The target is the phage head closure protein from Clostridium, or possibly one domain of it.

Target sequence: MNCRSYKHKVIIKRPNGVIKNEDGLPVPNYEEILTCRARISNTSGKEINFANGEGSVITTRFYIRYIRDLKLTNEDILIYNGNQFNIIYCSNIKEENKEYEIVGEYNG

Starting nanobody, numbered sequentially along the chain: QVQLQESGGGLVQAGGSLRLSCAASGSIGDDDFTTWYRQAPGKQREWVATMEGDRPLSYASSVEGRFTLSRDNAKNTVYLQMNSLKPEDTAVYYCNLDDDEDEYWGQGTQVTVSS

In silico complex, binder last:
Amino acid sequence: MNCRSYKHKVIIKRPNGVIKNEDGLPVPNYEEILTCRARISNTSGKEINFANGEGSVITTRFYIRYIRDLKLTNEDILIYNGNQFNIIYCSNIKEENKEYEIVGEYNG
Amino acid sequence: QVQLQESGGGLVQAGGSLRLSCAASGSIGDDDFTTWYRQAPGKQREWVATMEGDRPLSYASSVEGRFTLSRDNAKNTVYLQMNSLKPEDTAVYYCNLDDDEDEYWGQGTQVTVSS
């Protein structure tokens, strides 16, 4: 169980409306919709990050425990250690109601 | 192993207050997450607030400023103080305890806020 432990903290945010930034330009208003533990697949994410030899795309797989009737979408973002990831893909693994797999693309 | 028991739900008028309790049968560790979720009939389950150990981490935007997490370490009990309640807060509230290996859920407690 130790290698599959949910040791990391993630925050998931959802766009809800628009706000103006310091320059008066409209940007999405992101609201926090979940703070939870996550498991991260370091082997797959590390290999993907160097697929082109330069790490130009950083993709990380996050696994969170299933939450009944809570759905995440690719409009949501994930925050891990202050780093923002765009959610490309989220699925209920094998529809077994045990884990969501979240594929996040690093956005800086 | 760990059992969670929610209590404190009930019927209250809008603007009123309730305090929900989540009593754990064992110790809540300093790194354990205690989370409140809620679900109204026919709706998706909604995250409400998360506490790590005895420190509140974050609250959903819909409840921030109105709901407060706290913990009584002597009783292994986490509280959700709900103030300025609105009809849209009506739901079954569920307590969740998550250490890094296992997850535990309570049975839920009904909160009904009338106008």
């Amino acid at each position: 169980m130790n290698c599959r432990s949910y040791k990391h903290k993630v925050i998931i945010k959802r766009p809800n409306g628009v706000i103006k930034n310091e320059d008066g330009l409209p940007v999405p208003n992101y609201e926090e919709i979940l703070t939870c533990r996550a498991r991260i697949s370091n082997t797959s994410g590390k290999e993907i990050n160097f697929a082109n030899g330069e790490g130009s795309v950083i993709t990380t797989r996050f696994y969170i425990r299933y939450i009944r009737d809570l759905k995440l979408t690719n409009e949501d973002i994930l925050i891990y250690n202050g780093n923002q990831f765009n959610i490309i893909y989220c699925s209920n693994i094998k529809e077994e109601n045990k884990e969501y797999e979240i594929v996040g693309e690093y956005n800086g | 192993q760990v059992q969670l028991q929610e209590s404190g739900g009930g019927l209250v008028q809008a603007g009123g207050s309730l305090r929900l309790s989540c009593a754990a049968s064992g110790s809540i560790g300093d790194d354990d997450f205690t989370t409140w979720y809620r679900q109204a009939p026919g709706k998706q389950r909604e995250w409400v607030a998360t506490m790590e150990g005895d420190r509140p981490l974050s609250y959903a935007s819909s409840v921030e400023g109105r709901f407060t997490l706290s913990r009584d370490n002597a009783k292994n009990t986490v509280y959700l103080q709900m103030n300025s309640l609105k009809p849209e807060d009506t739901a079954v509230y569920y307590c969740n305890l998550d250490d890094d290996e296992d997850e535990y859920w309570g049975q839920g407690t009904q909160v009904t806020v009338s106008s």

Every structure and binding outcome here came from computational prediction, and none was measured.

We began in the nanobody's CDR3 with p.Asp100Pro/p.Asp102Glu. Asp100 lay against the target's Ser5 and Lys7 and shared a backbone hydrogen bond with Tyr6, while Asp102 grazed Arg65. The result was a predicted gain, and it became the template for further mutations. Pro100 kept the Tyr6 bond, rested against Tyr6, Lys7 and Arg37, and added a backbone bond to Arg65. Glu102 remained peripheral. A reseated loop may have helped, though neither mutation was tested alone.

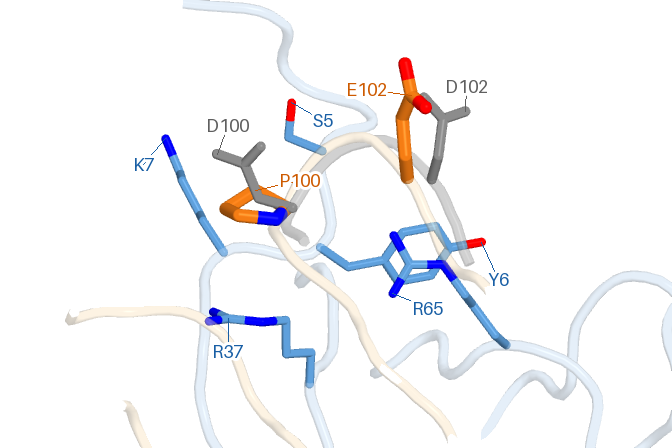
The p.Asp100Pro/p.Asp102Glu mutations near target Ser5, Tyr6, Lys7, Arg37 and Arg65, with old side chains gray, new ones orange and target residues blue. Here and below, any dashes link polar atoms that lie close in one sampled model; the text goes by what most predictions agree on, which may be fewer bonds.

Next came p.Asp31Glu/p.Phe33Leu in CDR1. Asp31 made a backbone hydrogen bond to the target's Arg37, and Phe33 covered Lys9, Cys36 and Arg37. This variant was expected to be a much weaker binder, and it could not be placed reliably on the target. Leucine may have been a poor substitute for a flat ring against long basic side chains.

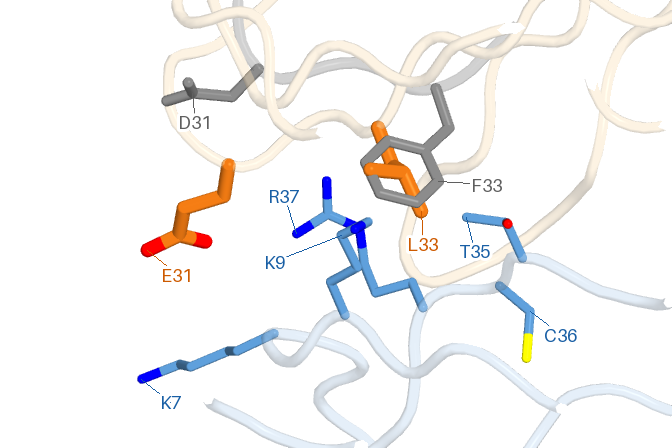
The p.Asp31Glu/p.Phe33Leu mutations beside target Lys9, Cys36 and Arg37.

The third step, p.Phe33Glu/p.Asp98Tyr, changed the same ring along with CDR3's Asp98, which formed salt bridges with the target's Arg37 and Arg65. A large predicted loss followed, with no dependable binding geometry. An acid at 33 apparently could not make up for losing both the ring and those salt bridges.

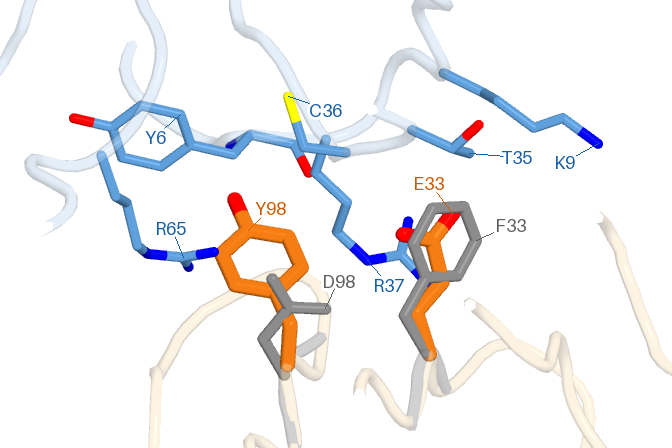
The p.Phe33Glu/p.Asp98Tyr variant overlaid on the template's pose, with target Lys9, Arg37 and Arg65.

In p.Phe33Leu/p.Arg55Lys, the ring's partner was CDR2's Arg55, which sat near a like charge, the target's Lys9. The pair was predicted to be strongly deleterious. Leu33 touched target Thr35, Cys36 and Arg37 but no longer Lys9, and Lys55 found no lasting contact. The binder's Trp47 and Ser58 also let go of Thr35, suggesting that a smaller side chain at 33 loosened the surrounding fit.

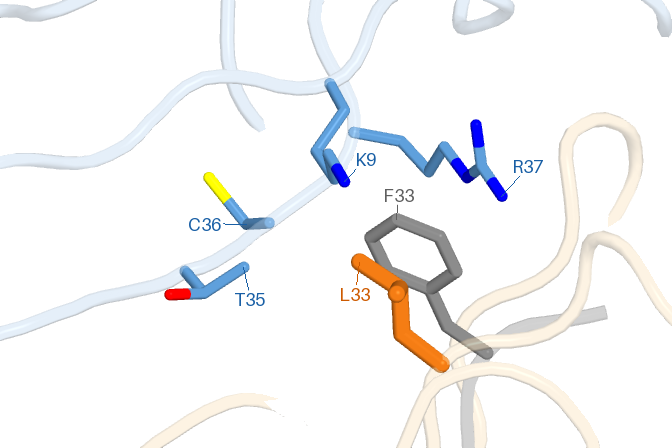
The p.Phe33Leu mutation among target Lys9, Thr35, Cys36 and Arg37.

With p.Asp98Leu/p.Glu102Asp, we replaced the acid bridging the target's two arginines and shortened the one brushing Arg65. The predicted loss was large, and the complex was poorly defined. Leucine cannot pair with arginine's charge, which seemed the likelier cause.

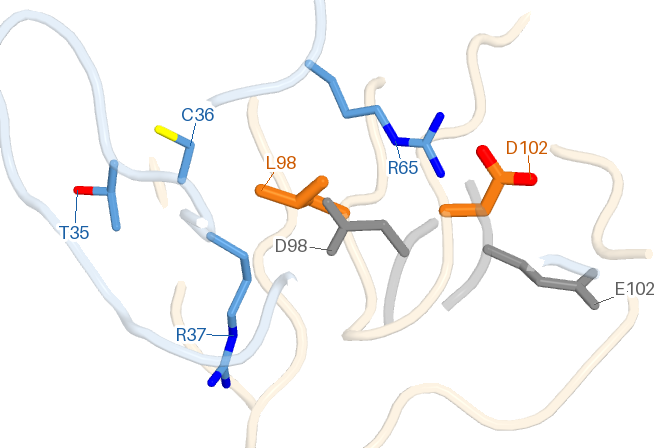
The p.Asp98Leu/p.Glu102Asp mutations near target Arg37 and Arg65.

Then came p.Pro100Asp/p.Glu101Asp. Pro100 contacted the target's Tyr6, Lys7, Arg37 and Arg65, and Glu101 hydrogen-bonded to Ser5. We were left with what was expected to be a far weaker binder, its position uncertain. The shorter Asp101 might have fallen short of Ser5, but the two effects could not be separated.

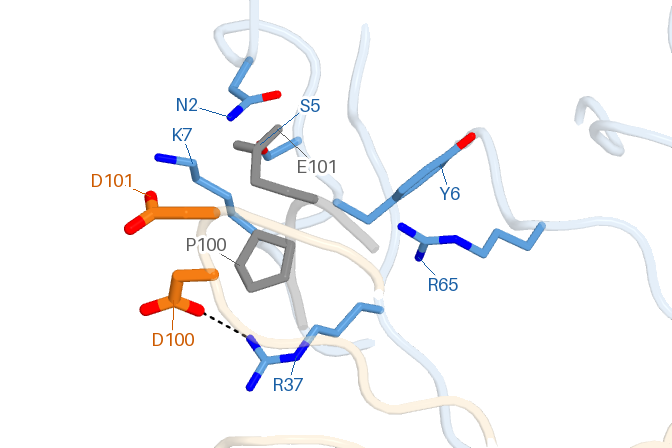
The p.Pro100Asp/p.Glu101Asp mutations near target Ser5, Tyr6, Lys7, Arg37 and Arg65.

Step seven, p.Glu52Lys/p.Asp98Leu, involved two salt-bridging acids: Glu52 in CDR2, paired with the target's Lys9, and Asp98, paired with Arg37 and Arg65. It was predicted to be highly deleterious, and no convincing complex emerged. Removing two negative charges and adding a positive one probably suited this basic surface poorly.

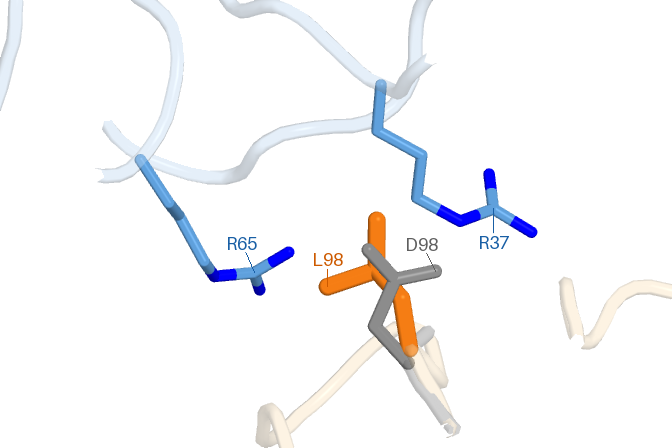
The p.Asp98Leu mutation overlaid on the template's pose, with target Arg37 and Arg65.

For p.Ser58Phe/p.Asp98Trp, the same CDR3 acid changed alongside Ser58, a CDR2 residue hydrogen-bonded to the target's Glu32 and Thr35. This brought a steep predicted loss and no trustworthy arrangement. Both rings may have been too bulky for sites where small polar groups had fitted.

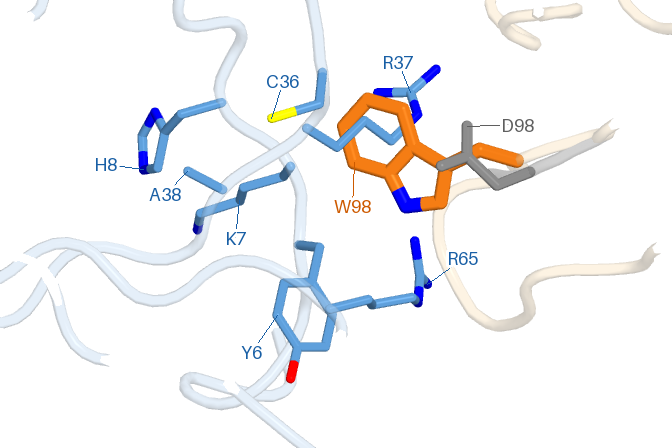
The p.Asp98Trp mutation overlaid on the template's pose, with target Tyr6, Arg37 and Arg65.

We moved to p.Phe33Gln/p.Glu102Asp, altering the ring over target Lys9, Cys36 and Arg37 and the acid at the edge of Arg65. The variant was expected to bind far more weakly, and its placement was unresolved. Flexible, polar glutamine presumably could not supply phenylalanine's broad surface.

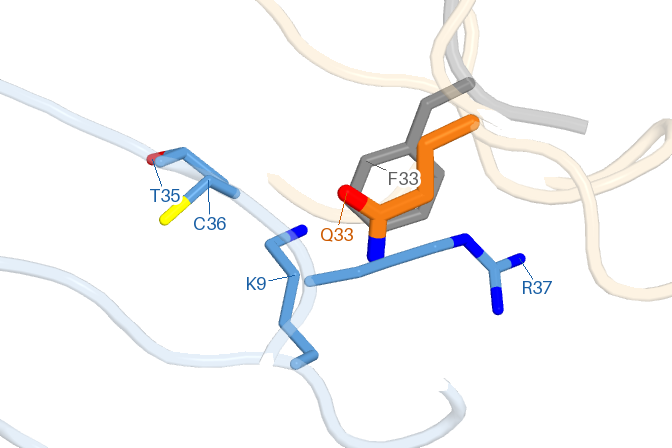
The p.Phe33Gln mutation near target Lys9, Thr35, Cys36 and Arg37.

The tenth step was p.Ser58His/p.Asp98Leu, at the serine bonded to target Glu32 and Thr35 and the aspartate held by both arginines. It was predicted to be severely deleterious, leaving no credible binding mode. Histidine can form hydrogen bonds but needs more room than serine, and the missing charge at 98 might alone have explained the result.

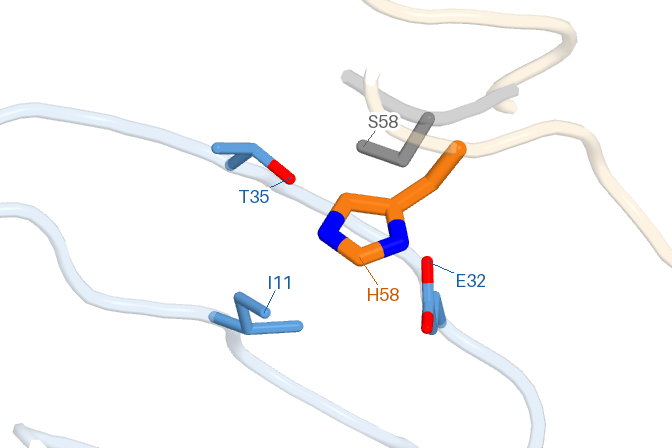
The p.Ser58His mutation beside target Ile11, Glu32 and Thr35.

In p.Asp31Gln/p.Asp99Pro, both original residues bonded through their backbones, Asp31 in CDR1 to the target's Arg37 and Asp99 in CDR3 to Arg65. The outcome was a major predicted loss without a well-defined complex. Proline could have distorted the loop, and two negative charges had disappeared near the arginines.

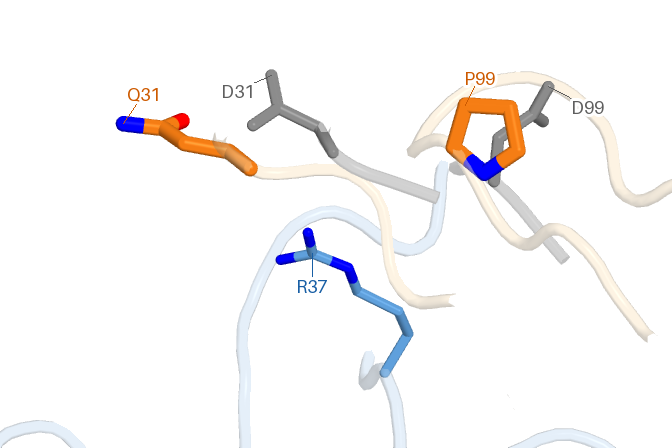
The p.Asp31Gln/p.Asp99Pro mutations with target Arg37.

Next, p.Phe33Asp/p.Asp98Trp put an acid in place of the ring over target Lys9, Cys36 and Arg37, and a ring in place of the acid bridging Arg37 and Arg65. This was expected to be a much weaker binder and could not be positioned with confidence. Although net charge was unchanged, the location of each kind of side chain seemed to matter.

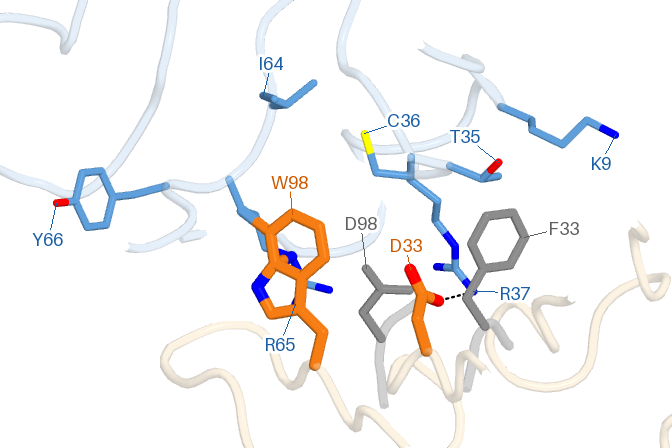
The p.Phe33Asp/p.Asp98Trp mutations near target Lys9, Cys36, Arg37 and Arg65.

Step thirteen, p.Phe33Trp/p.Glu103Gln, combined that CDR1 ring with a CDR3 glutamate lying against the target's Arg65. It was predicted to be strongly beneficial and became the template. Trp33 kept target Lys9, Cys36 and Arg37 and also reached Thr35, while Gln103 stayed against Arg65. The binder's framework residues Gln44 and Ser61 gained hydrogen bonds to the backbones of target Lys71 and Glu32, respectively, although Glu52 lost its salt bridge to Lys9. The broader ring plausibly seated the nanobody better, but Gln103 may have shared the credit.

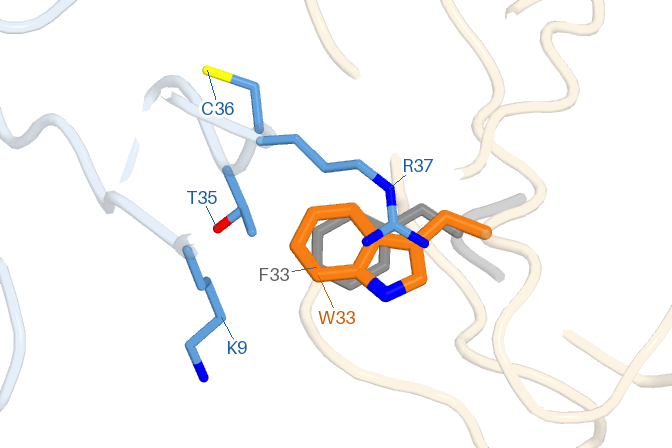
The p.Phe33Trp mutation among target Lys9, Thr35, Cys36 and Arg37.

On this background we tried p.Gly29Ser/p.Pro100Asp. Gly29 in CDR1 had no persistent contact, whereas Pro100 touched the target's Lys7 and Arg37 and made backbone bonds to Tyr6 and Arg65. The variant was expected to be a stronger binder and took over as the template. Ser29 stayed clear of the target. Asp100 kept bonds to Tyr6 and Arg65, adding a hydrogen bond to Ser5 and a salt bridge to Arg37, which likely helped. Since the starting design and step six also had Asp100, its value seemed to depend on its surroundings.

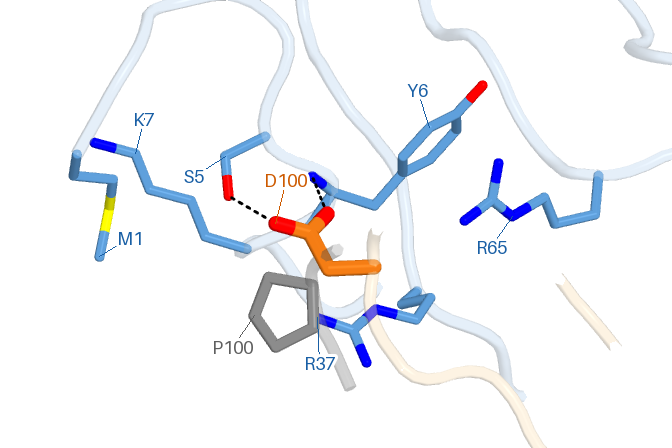
The p.Pro100Asp mutation near target Ser5, Tyr6, Arg37 and Arg65.

Then came p.Thr50Val/p.Asp98Gly. Thr50 in CDR2 rested on the target's Thr35 and hydrogen-bonded to its backbone, and Asp98 still bridged both arginines. A large predicted loss resulted, with no reliable fit. Valine mimics threonine's shape without its hydroxyl, and glycine has no charge, so two polar anchors were probably lost together.

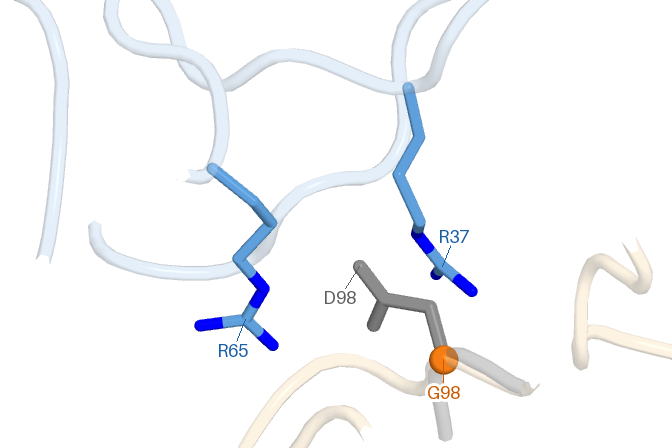
The p.Asp98Gly mutation overlaid on the template's pose, with target Arg37 and Arg65.

In p.Thr50Leu/p.Glu102Asp, the threonine bonded to target Thr35 changed together with the glutamate skimming Arg65. The combination was predicted to be highly deleterious. Leu50 still touched Thr35 but without the hydrogen bond, and Asp102 remained marginal. The binder's Ser58 lost its bonds to Glu32 and Thr35, suggesting that a larger, nonpolar neighbor had disturbed this polar network.

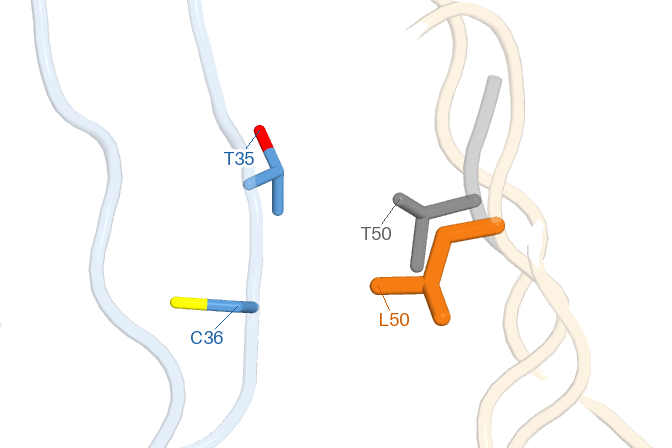
The p.Thr50Leu mutation beside target Thr35 and Cys36.

Step seventeen was p.Asp99Arg/p.Gln103Trp. Asp99 by then only brushed the target's Arg37, while Gln103 lay against Arg65 and hydrogen-bonded to the backbone of Tyr66. This variant was expected to be a far weaker binder. Arg99 made little contact, and Trp103 touched Arg65 and Tyr66 but lacked the hydrogen bond. That missing bond, or a positive charge near the target's arginines, could have been responsible.

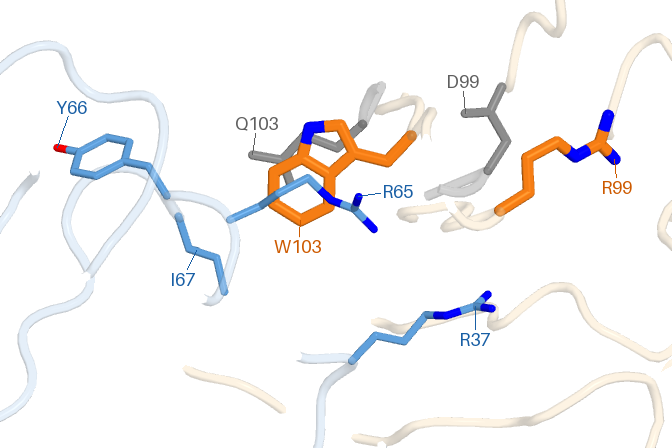
The p.Asp99Arg/p.Gln103Trp mutations near target Arg37, Arg65, Tyr66 and Ile67.

The best design was therefore the template from step fourteen, a large predicted gain over the start with a confidently modelled interface. It carried p.Gly29Ser/p.Phe33Trp/p.Asp102Glu/p.Glu103Gln, position 100 having returned to aspartate.

Final sequence: QVQLQESGGGLVQAGGSLRLSCAASGSISDDDWTTWYRQAPGKQREWVATMEGDRPLSYASSVEGRFTLSRDNAKNTVYLQMNSLKPEDTAVYYCNLDDDEEQYWGQGTQVTVSS

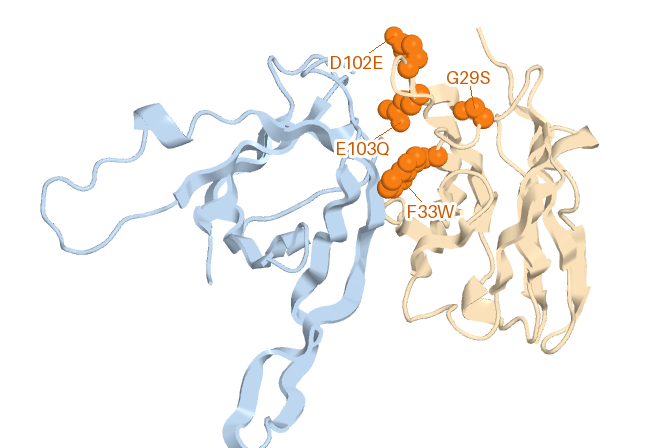
The whole final complex, with the target pale blue, the binder pale orange and side chains that differ from the start as orange spheres.

So what did this target want from a binder? The predictions favored a broad aromatic side chain at binder position 33, with tryptophan covering target Lys9, Cys36 and Arg37. They favored acids facing the arginines, above all Asp98 bridging Arg37 and Arg65, joined in the best design by Asp100. Small hydroxyl residues suited positions 50 and 58 along target Glu32 and Thr35, and glutamine at 103 could reach the Tyr66 backbone.

The nanobody's framework also carried much of the modelled interface, though it was never mutated. Trp47 lay along target Glu32 to Thr35, Tyr37 covered Leu34, Ile67 and Leu70, and Trp105 met Ile67, while Gln39, Gln44 and Arg45 supplied hydrogen bonds to target Asp69 and Lys71.

Because mutations always came in pairs, these preferences remained inferences. The predictions argued against replacing Asp98, losing the ring at 33, putting nonpolar or bulky groups at 50 and 58, and turning acids into positive charges near the target's Lys9, Arg37 and Arg65.